Mutating an antibody Fv against a vesicular acetylcholine transporter

The target is a Lactobacillaceae protein annotated as a vesicular acetylcholine transporter.

Target sequence: MSESYNKKDILDILSKLYNNLPPQNYANLRDNVLQSADKITKGSNPLPIVNLLINELTDIIIDNVGHDIPSVIETTNISLKRWIKKHNKGLWISDYGSLYGGNIF

Starting Fv, with VH and VL each numbered sequentially: VH: QVQLVESGAEVKKPGSSVKVSCKASGGTLVDSIISWVRQAPGQGPEWMGGIDLLLDTTKYAPKFQGRVTITADDFAGTVYMELSSLRSEDTAMYYCAKLYIQRDSITIAVWGKGTTVTVSS VL: QSVLTQPPSVSAAPGQKVTISCSGSSSNIGGGLVSWYQQLPGTAPKLLIYDNNRRPSGIPDRFSGSKSGTSATLGITGLQTGDEADYYCGTYDSSTNEPQVFGGGTKLTVL

In silico complex, binder last:
């Protein structure tokens, strides 16, 4: 089973995000990251959790176009997408009913 | 925040081709979804096609039926759009744009400044 | 011809309210989320509204969006002369699998 090193890779990404977010400005995201890490550690399927985090990070990016945000938000968004590509090609966009067709590109 | 910069304006004759580049400033294009959108004078925008740099896939609008080619140079961090068999109707402002996909939505959050392609005899 | 239909122009006095409509079909607005773009004279389009009704930071709350059936509406209250621009709706179209199809634009004049 590849379960254990899937957990390590994703938990490393989440730890980097958490440790590089300003504590006051991103309390909601920081809480979601902790909850996500806890669920993954306890054996929850990481794919839906990663997809929800990608959506949350993307919301922050779009909401702040033209303004400065911690660079870790963009770099983590990329890292999570790469993680999905490594572990579940072809389902990344529509894993949980986001878009019909899933294969826009 | 990332800014997108297209190559300089072009004046072309009918029947020729144009190749426009797009680079990031203040950020990166790595693993981004980059689209090309044009806007003829007095008209609404038209999505021409795009490239998903994470998946290495391209998509083109049916209207541009094999006339458009979108490529990337990962080393140079540059995306290109080539439009062939130019005609006067291709006179437009051409934008590269960064596209985000989430949930049930697709959003063009960042538009380049645009570059003019003029097709005249 | 544009895939989404918008009125070519709207106008109102400073301080007043205007709405801009965007009509589509079940393959686009009906099944997707709508974005609105503002294009000030001589500039590139800028994201104004996404996901039907969400505003990026820096967009004042006098800009609002809504969607019903196969139509979307941009509302602008407290009109200012700086709001004079072209406004475009855009959304995914499942019939062509295009990530964005757009309206033809609405020119807002503040008189």
């Amino acid at each position: 089973m590849s379960e254990s090193y899937n957990k390590k890779d994703i938990l490393d990404i989440l730890s980097k995000l958490y440790n590089n977010l300003p504590p006051q400005n991103y309390a909601n995201l920081r809480d979601n990251v902790l909850q996500s890490a806890d669920k993954i550690t306890k054996g929850s399927n990481p794919l839906p959790i990663v997809n929800l985090l990608i959506n949350e990070l993307t919301d922050i990016i779009i909401d702040n176009v033209g303004h400065d945000i911690p660079s870790v938000i963009e770099t983590t968004n990329i890292s999570l997408k790469r993680w999905i590509k490594k572990h579940n090609k072809g389902l990344w966009i529509s894993d949980y009913g986001s878009l019909y067709g899933g294969n826009i590109f | 925040q990332v800014q997108l910069v297209e190559s300089g304006a072009e004046v072309k004759k009918p029947g020729s081709s144009v190749k426009v580049s797009c680079k990031a400033s203040g950020g990166t294009l790595v693993d981004s979804i980059i689209s090309w959108v044009r806007q003829a004078p007095g008209q609404g925008p038209e999505w021409m096609g795009g490239i998903d740099l994470l998946l290495d896939t391209t998509k083109y609008a049916p209207k541009f039926q094999g006339r458009v080619t979108i490529t990337a140079d990962d080393f140079a961090g540059t995306v290109y759009m080539e439009l062939s068999s130019l005609r006067s109707e291709d006179t437009a402002m051409y934008y590269c744009a960064k596209l985000y996909i989430q949930r049930d939505s697709i959003t063009i959050a960042v538009w380049g400044k645009g570059t003019t392609v003029t097709v005249s005899s | 011809q544009s895939v989404l239909t918008q009125p070519p122009s709207v106008s109102a006095a400073p301080g007043q309210k205007v709405t801009i409509s965007c009509s589509g079909s079940s393959s686009n607005i009906g099944g997707g989320l709508v974005s609105w773009y503002q294009q000030l004279p001589g500039t590139a389009p800028k994201l104004l509204i996404y996901d039907n009704n969400r505003r990026p930071s820096g967009i004042p709350d006098r800009f609002s969006g809504s969607k019903s059936g196969t139509s979307a509406t941009l509302g602008i209250t407290g009109l200012q002369t700086g709001d004079e621009a072209d406004y475009y709706c855009g959304t995914y179209d499942s019939s062509t699998n295009e990530p964005q199809v757009f309206g033809g634009g609405t020119k807002l004049t503040v008189l």

All structures and outcomes here are computed rather than measured, with each effect judged by comparing the scores of predicted interfaces.

The first variant carries VH Q102R in CDR-H3, where the glutamine rests on target Thr58 and hydrogen-bonds to Asp59. It is superior by the score and becomes the baseline. The arginine forms a salt bridge with Asp59 and lies against Asn55, Thr58 and Ile62. Its length and charge probably both help, covering more of this target helix while pairing with its acid.

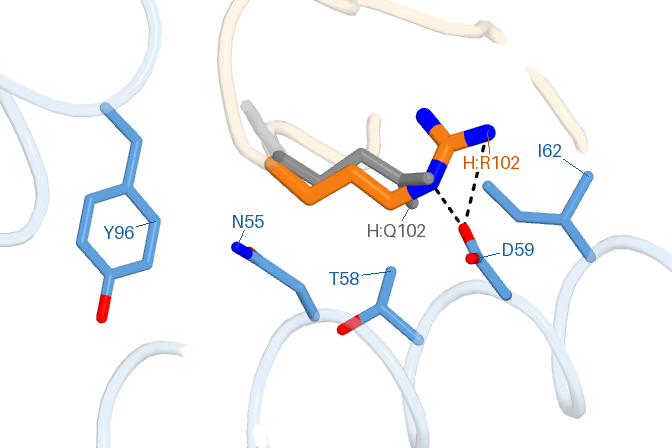
VH Q102R beside target Asn55, Thr58, Asp59 and Ile62, with the old side chain gray, the new one orange and the target's residues blue. The close-ups each come from a single predicted structure, whose polar contacts are dashed; only those that persist from model to model count as bonds in the text.

The next variant combines VH L54M, D104A and I106W with VL R54Y. VH Leu54 touches target Lys81 and Lys85, VH Asp104 meets Leu99 and the target's Tyr100, VH Ile106 touches Ile104, and VL Arg54 forms salt bridges with Asp59 and Asp63. By the score, the result is inferior. The methionine reaches target Trp92 and the tryptophan adds Phe105, but the alanine and tyrosine make no lasting contact. Losing the VL salt bridges is a plausible cost, though it is not isolated.

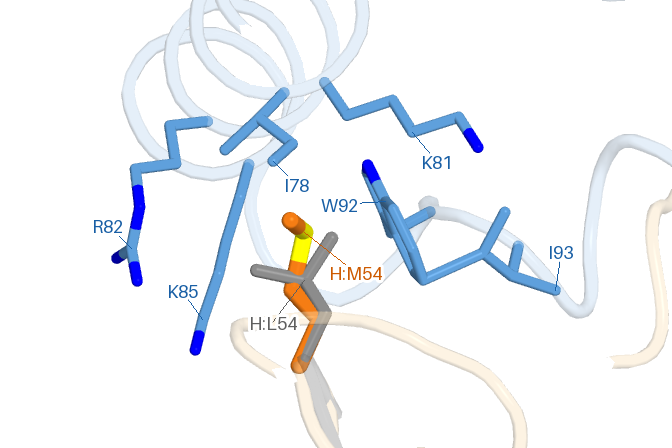
VH L54M near target Lys81, Lys85 and Trp92.

VH I101M alters a CDR-H3 isoleucine lying against target Tyr96 and Phe105. The score is essentially unchanged, so the baseline stays. Methionine keeps Phe105 and trades Tyr96 for Ile104, apparently exchanging one hydrophobic contact for a comparable one.

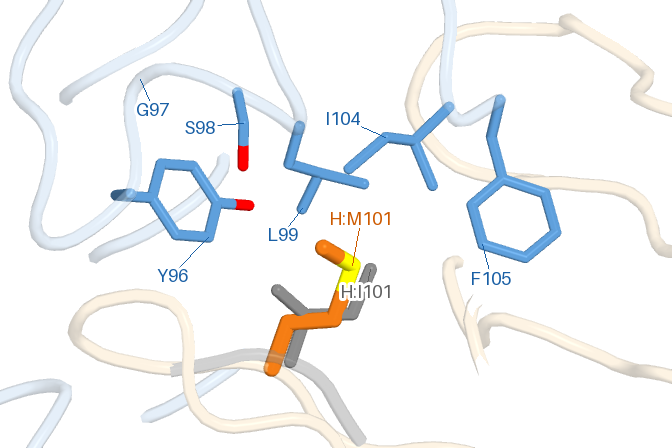
VH I101M near target Tyr96, Ile104 and Phe105.

VH R102M replaces the arginine that pairs with target Asp59 and covers Asn55, Thr58 and Ile62. This variant is inferior by the score. Methionine still touches Thr58, Asp59 and Ile62, but loses Asn55 and cannot form a salt bridge. Since the mutation stands alone, it suggests that a long, uncharged side chain is not enough here.

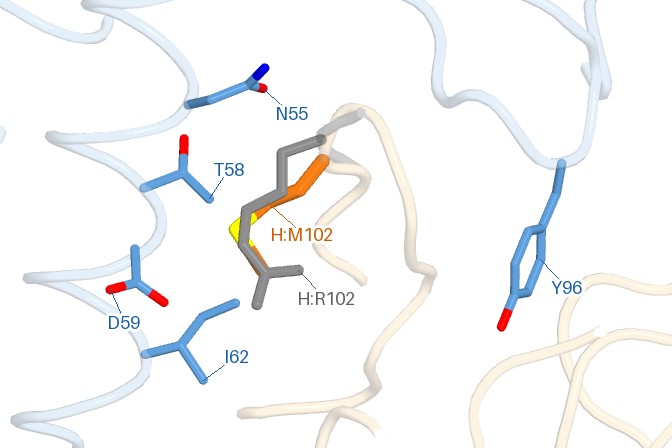
VH R102M beside target Asn55, Thr58, Asp59 and Ile62.

Now take VH L55F with T107V. The CDR-H2 leucine touches target Ile93, and the CDR-H3 threonine touches Ile62. The pair proves superior by the score, and both mutations enter the baseline. Phenylalanine lies against target Lys85, while valine keeps Ile62. A ring can cover the hydrocarbon stem of a lysine, and a methyl suits an isoleucine neighbor better than a hydroxyl does, so either change could be responsible.

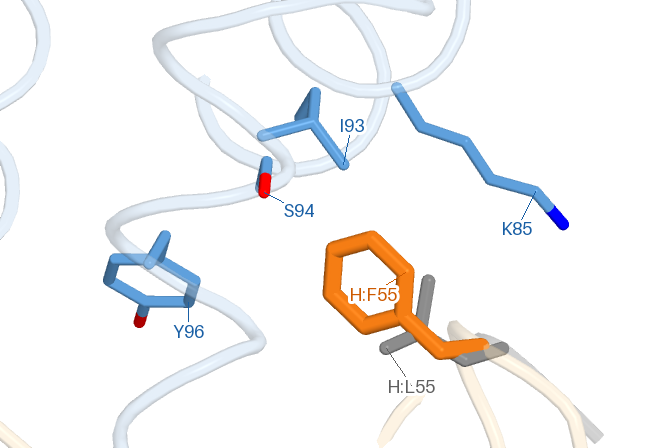
VH L55F near target Lys85, Ile93 and Tyr96.

VH F55E, D104G and I106A come together with VL N97S. VH Phe55 rests on target Lys85 and VH Ile106 on Ile104, while VH Asp104 now has no stable partner and VL Asn97 grazes Asn103. The variant is level with the baseline by the score and is set aside. Glutamate forms a salt bridge with Lys85, glycine makes a backbone hydrogen bond to target Ser98, and the alanine and serine make only slight contact. Charge pairing may substitute for the ring, or gains and losses may cancel.

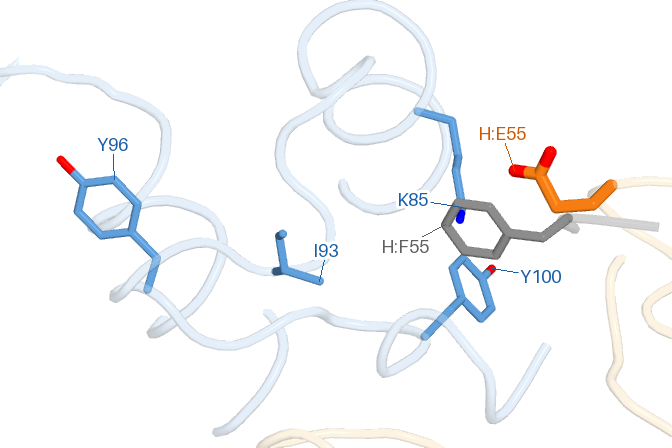
VH F55E near target Lys85, Tyr96 and Tyr100.

Consider VH I33M, F55T, Y100Q and D104W. VH Ile33 touches the target's Tyr100, VH Phe55 touches Lys85, and VH Asp104 is unengaged. The binder's own Tyr100, in CDR-H3, covers target Thr58, Ile61 and Ile62. This combination is far inferior by the score. Glutamine loses Ile61 and threonine only brushes Lys85, although methionine finds Phe105 and tryptophan reaches target Leu99 and Tyr100. Replacing both aromatic rings with smaller polar groups probably outweighs those additions.

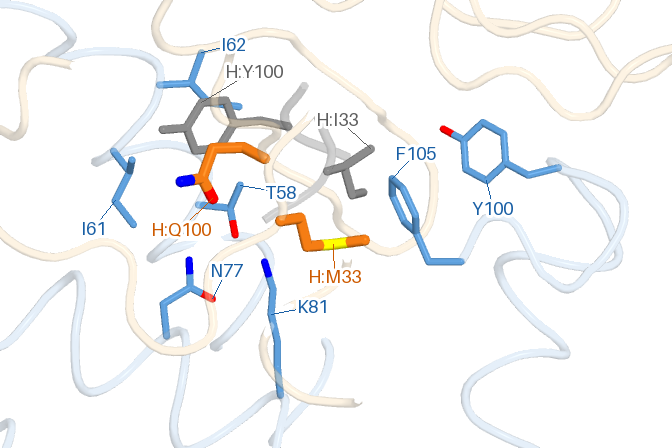
VH Y100Q and I33M with target Thr58, Ile61, Ile62, Tyr100 and Phe105.

Another variant joins VH D31G, R103G and I106V to VL N97D. VH Asp31, in CDR-H1, has a salt bridge with target Arg82, and VH Ile106 touches Ile104. VH Arg103 and VL Asn97 just graze Asn55 and Asn103, respectively. The score rates it inferior. The salt bridge disappears, valine lets go of Ile104, and the other new residues hardly reach the target. Lost contact may explain this, and the glycines may also loosen their loops.

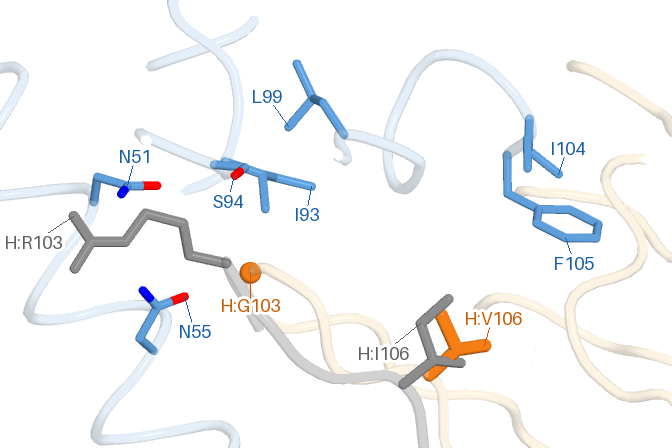
VH R103G and I106V near target Asn55, Leu99 and Ile104.

VH D52G, L54I and Y100L are tested with VL P99A. VH Asp52 skims target Tyr100 and Phe105, VH Leu54 touches Lys81 and Lys85, VH Tyr100 covers Thr58, Ile61 and Ile62, and VL Pro99 has no firm contact. The outcome is inferior by the score. Leucine retains the tyrosine's partners, isoleucine keeps a backbone hydrogen bond to Lys85 but no longer packs against it, and glycine and alanine offer little. Leucine may fill the space less well than a ring, but the accompanying mutations leave that uncertain.

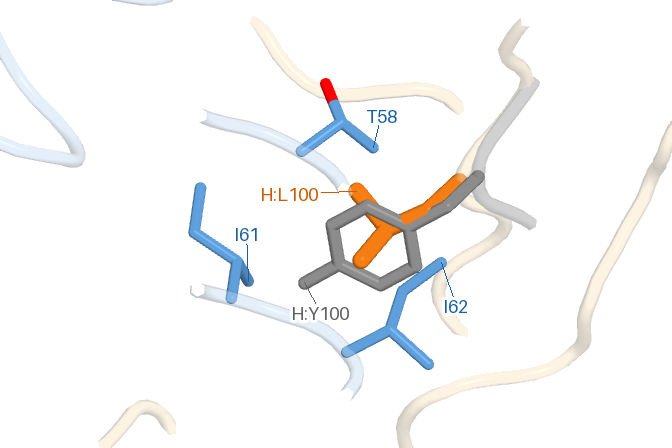
VH Y100L beside target Thr58, Ile61 and Ile62.

VH I101M returns on the present baseline, where the isoleucine touches target Tyr100 and Phe105. The score shows no real difference, and isoleucine stays. Methionine keeps only Phe105, which suggests that this position tolerates some variation in hydrophobic shape.

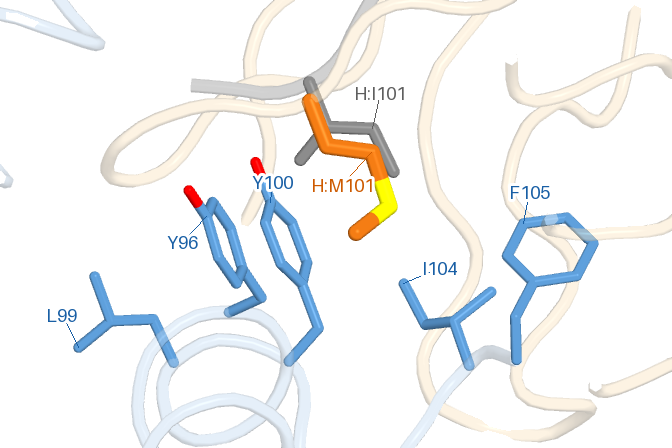
VH I101M near target Tyr100, Ile104 and Phe105.

Next, VH I101T, R103G and I106V accompany VL L33Y. VH Ile101 touches target Tyr100 and Phe105, VH Arg103 grazes Asn55, VH Ile106 touches Ile104, and VL Leu33 has no regular partner. By the score this variant is inferior. Threonine loses Phe105, glycine hydrogen-bonds through its backbone to target Ser98, valine keeps Ile104, and the tyrosine stays unengaged. Threonine may be too small and polar for its aromatic neighbors, although R103G and I106V also appeared together in an earlier inferior variant.

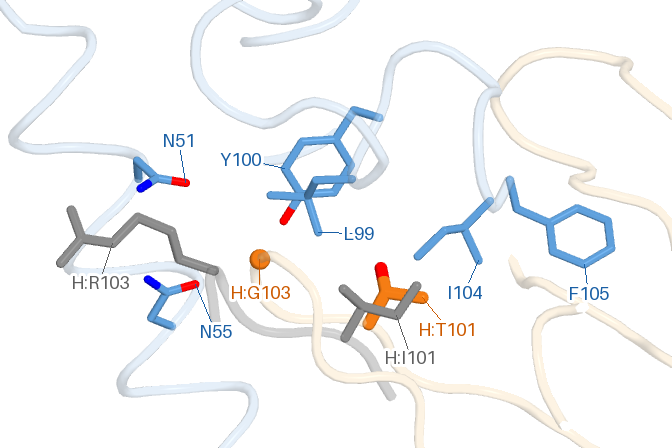
VH I101T and R103G near target Asn55, Tyr100 and Phe105.

The following variant has VH F55Y, I101L and R102K with VL P56Y. VH Phe55 touches target Lys85, VH Ile101 touches Tyr100 and Phe105, VH Arg102 pairs with Asp59, and VL Pro56 rests on Asp63. It comes out far inferior by the score. The binding pose shifts: the VH tyrosine adds target Lys81 and Trp92, leucine moves to Lys81 and Tyr96, and the VL tyrosine moves to Ile62. Lysine keeps the salt bridge, so lost charge is not the explanation. Several mostly conservative changes seem to disturb the overall fit.

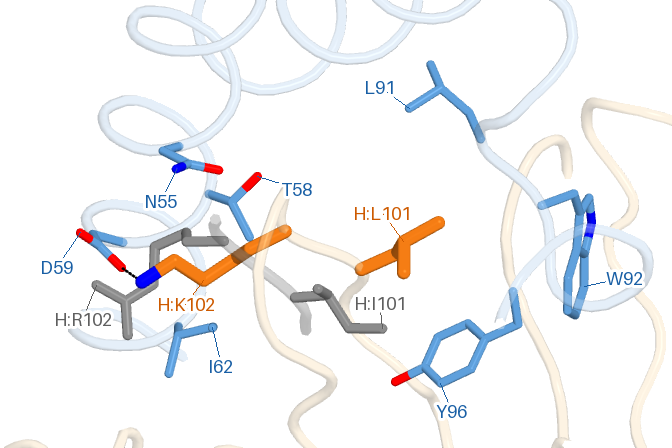
VH R102K and I101L near target Thr58, Asp59, Trp92 and Tyr96.

VH Y100N and A109L both lie in CDR-H3, with the tyrosine over target Thr58, Ile61 and Ile62 and the alanine against Ile62. The score places this pair far inferior to the baseline. Asparagine retains only Ile62, while leucine touches Ile62 and Val65. As with glutamine, a small amide probably leaves the hydrophobic patch poorly covered, though crowding by the leucine cannot be excluded.

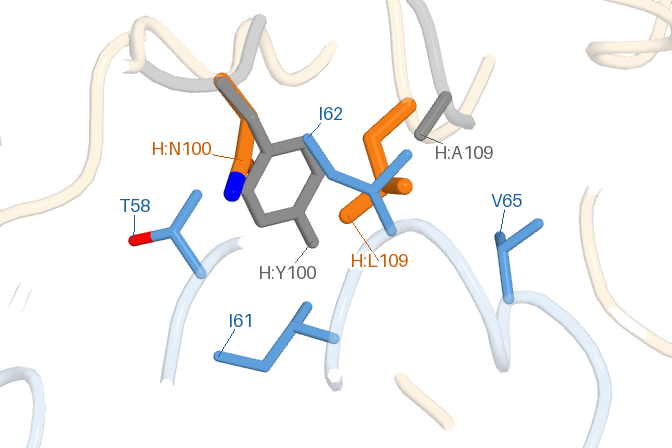
VH Y100N and A109L beside target Thr58, Ile61, Ile62 and Val65.

Now VH Y100F, D104G and V107T are combined with VL N97D. VH Tyr100 covers target Thr58, Ile61 and Ile62, VH Val107 touches Ile62, VH Asp104 is unengaged, and VL Asn97 grazes Asn103. The variant is inferior by the score. Phenylalanine and threonine keep the same partners, glycine brushes Phe105, and aspartate hydrogen-bonds to target Ser94, but the pose shifts. These contacts do not explain the decline, and they cannot show whether the tyrosine's hydroxyl matters.

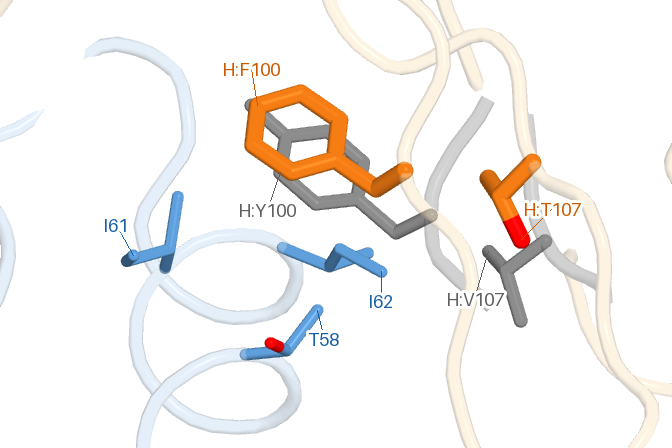
VH Y100F and V107T beside target Thr58, Ile61 and Ile62.

Take VH V30L, T57I, I106A and A109P. VH Val30 only skims target Ile78 and Arg82, and VH Thr57 skims Phe105, while VH Ile106 touches Ile104 and VH Ala109 touches Ile62. This set is superior by the score and is adopted whole as the baseline. Leucine now sits against Ile78, isoleucine against Phe105, and proline against Ile62 and Val65, whereas the new alanine loses contact. Fuller hydrophobic packing is the likely gain, though no single mutation can be credited. Nearby, VH Asp31 gives up its Arg82 salt bridge, hydrogen-bonds through its backbone to target Lys81, and approaches the like-charged Glu74.

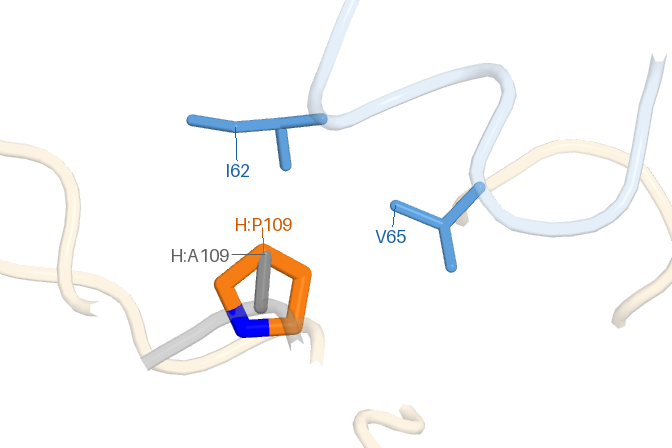
VH A109P beside target Ile62 and Val65.

VH L99D and VL S94R change two residues with no consistent target contact. The variant ties by the score and is not kept. Aspartate stays unengaged, while arginine hydrogen-bonds to target Asn103. VL Tyr92 and Asn97 lose their bonds to that residue's backbone, so the new bond may simply replace old ones.

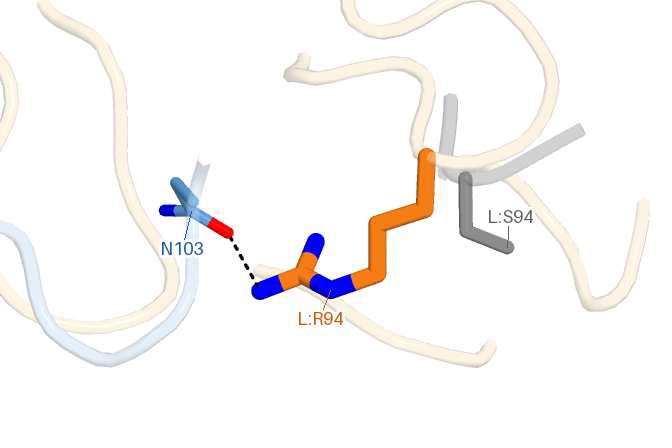
VL S94R beside target Asn103.

VH L30V, F55L, V107T and P109A restore starting residues. In the baseline, VH Leu30 touches target Ile78, VH Val107 and Pro109 share Ile62, the proline also reaches Val65, and VH Phe55 now contacts Lys81, Lys85, Tyr96 and Tyr100. The reversion is inferior by the score. Leucine holds only Lys85 and Tyr96, threonine keeps Ile62, and the valine and alanine make just glancing contact. The salt bridge between VH Asp31 and target Arg82 returns, but seemingly cannot offset the thinner packing.

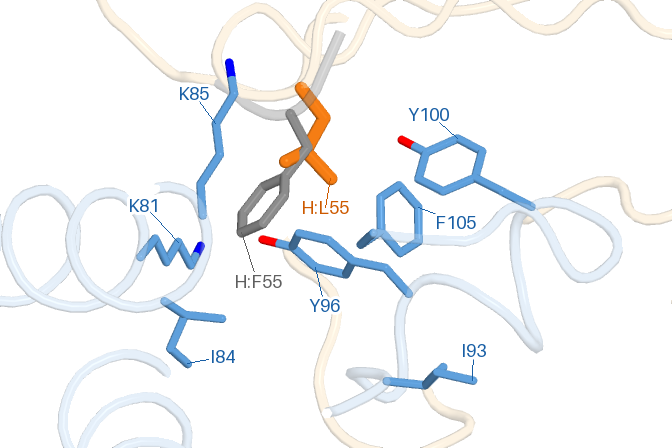
VH F55L near target Lys81, Lys85, Tyr96 and Tyr100.

The best design overall carries VH V30L, L55F, T57I, Q102R, I106A, T107V and A109P, with VL unchanged. It is far superior to the start by the score, and its interface is predicted with confidence.

Final sequence: VH: QVQLVESGAEVKKPGSSVKVSCKASGGTLLDSIISWVRQAPGQGPEWMGGIDLLFDITKYAPKFQGRVTITADDFAGTVYMELSSLRSEDTAMYYCAKLYIRRDSAVIPVWGKGTTVTVSS VL: QSVLTQPPSVSAAPGQKVTISCSGSSSNIGGGLVSWYQQLPGTAPKLLIYDNNRRPSGIPDRFSGSKSGTSATLGITGLQTGDEADYYCGTYDSSTNEPQVFGGGTKLTVL

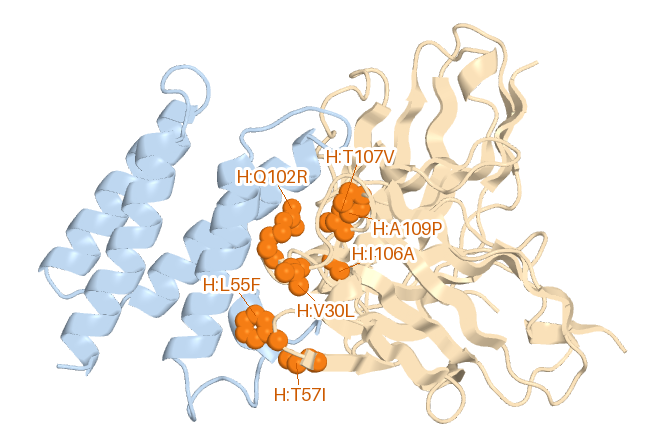
The whole final complex, with the target pale blue, the binder pale orange and the side chains that differ from the start as orange spheres.

The predictions favor positive charge facing target Asp59 and Asp63, supplied by VH Arg102, VH Arg103 and VL Arg54. Arginine at VH 102 has the clearest support, because single mutations isolate it. Next to these acids, target Thr58, Ile61, Ile62 and Val65 suit a hydrophobic cover, with tyrosine at VH 100 and compact nonpolar residues at VH 107, 109 and 110. Every variant replacing that tyrosine is inferior, most sharply with amides, though each also carries other mutations.

Elsewhere, the models favor leucine at VH 30 against target Ile78, and phenylalanine at VH 55 against the lysines and tyrosines around target Lys85, where glutamate may also serve. Hydrophobic residues at VH 33, 57 and 101 surround target Phe105, while VH 106 can be small. The predictions argue against removing the charges that face the acidic patch, putting small polar residues on the hydrophobic sites, and assuming that an added contact or a conservative swap preserves the fit.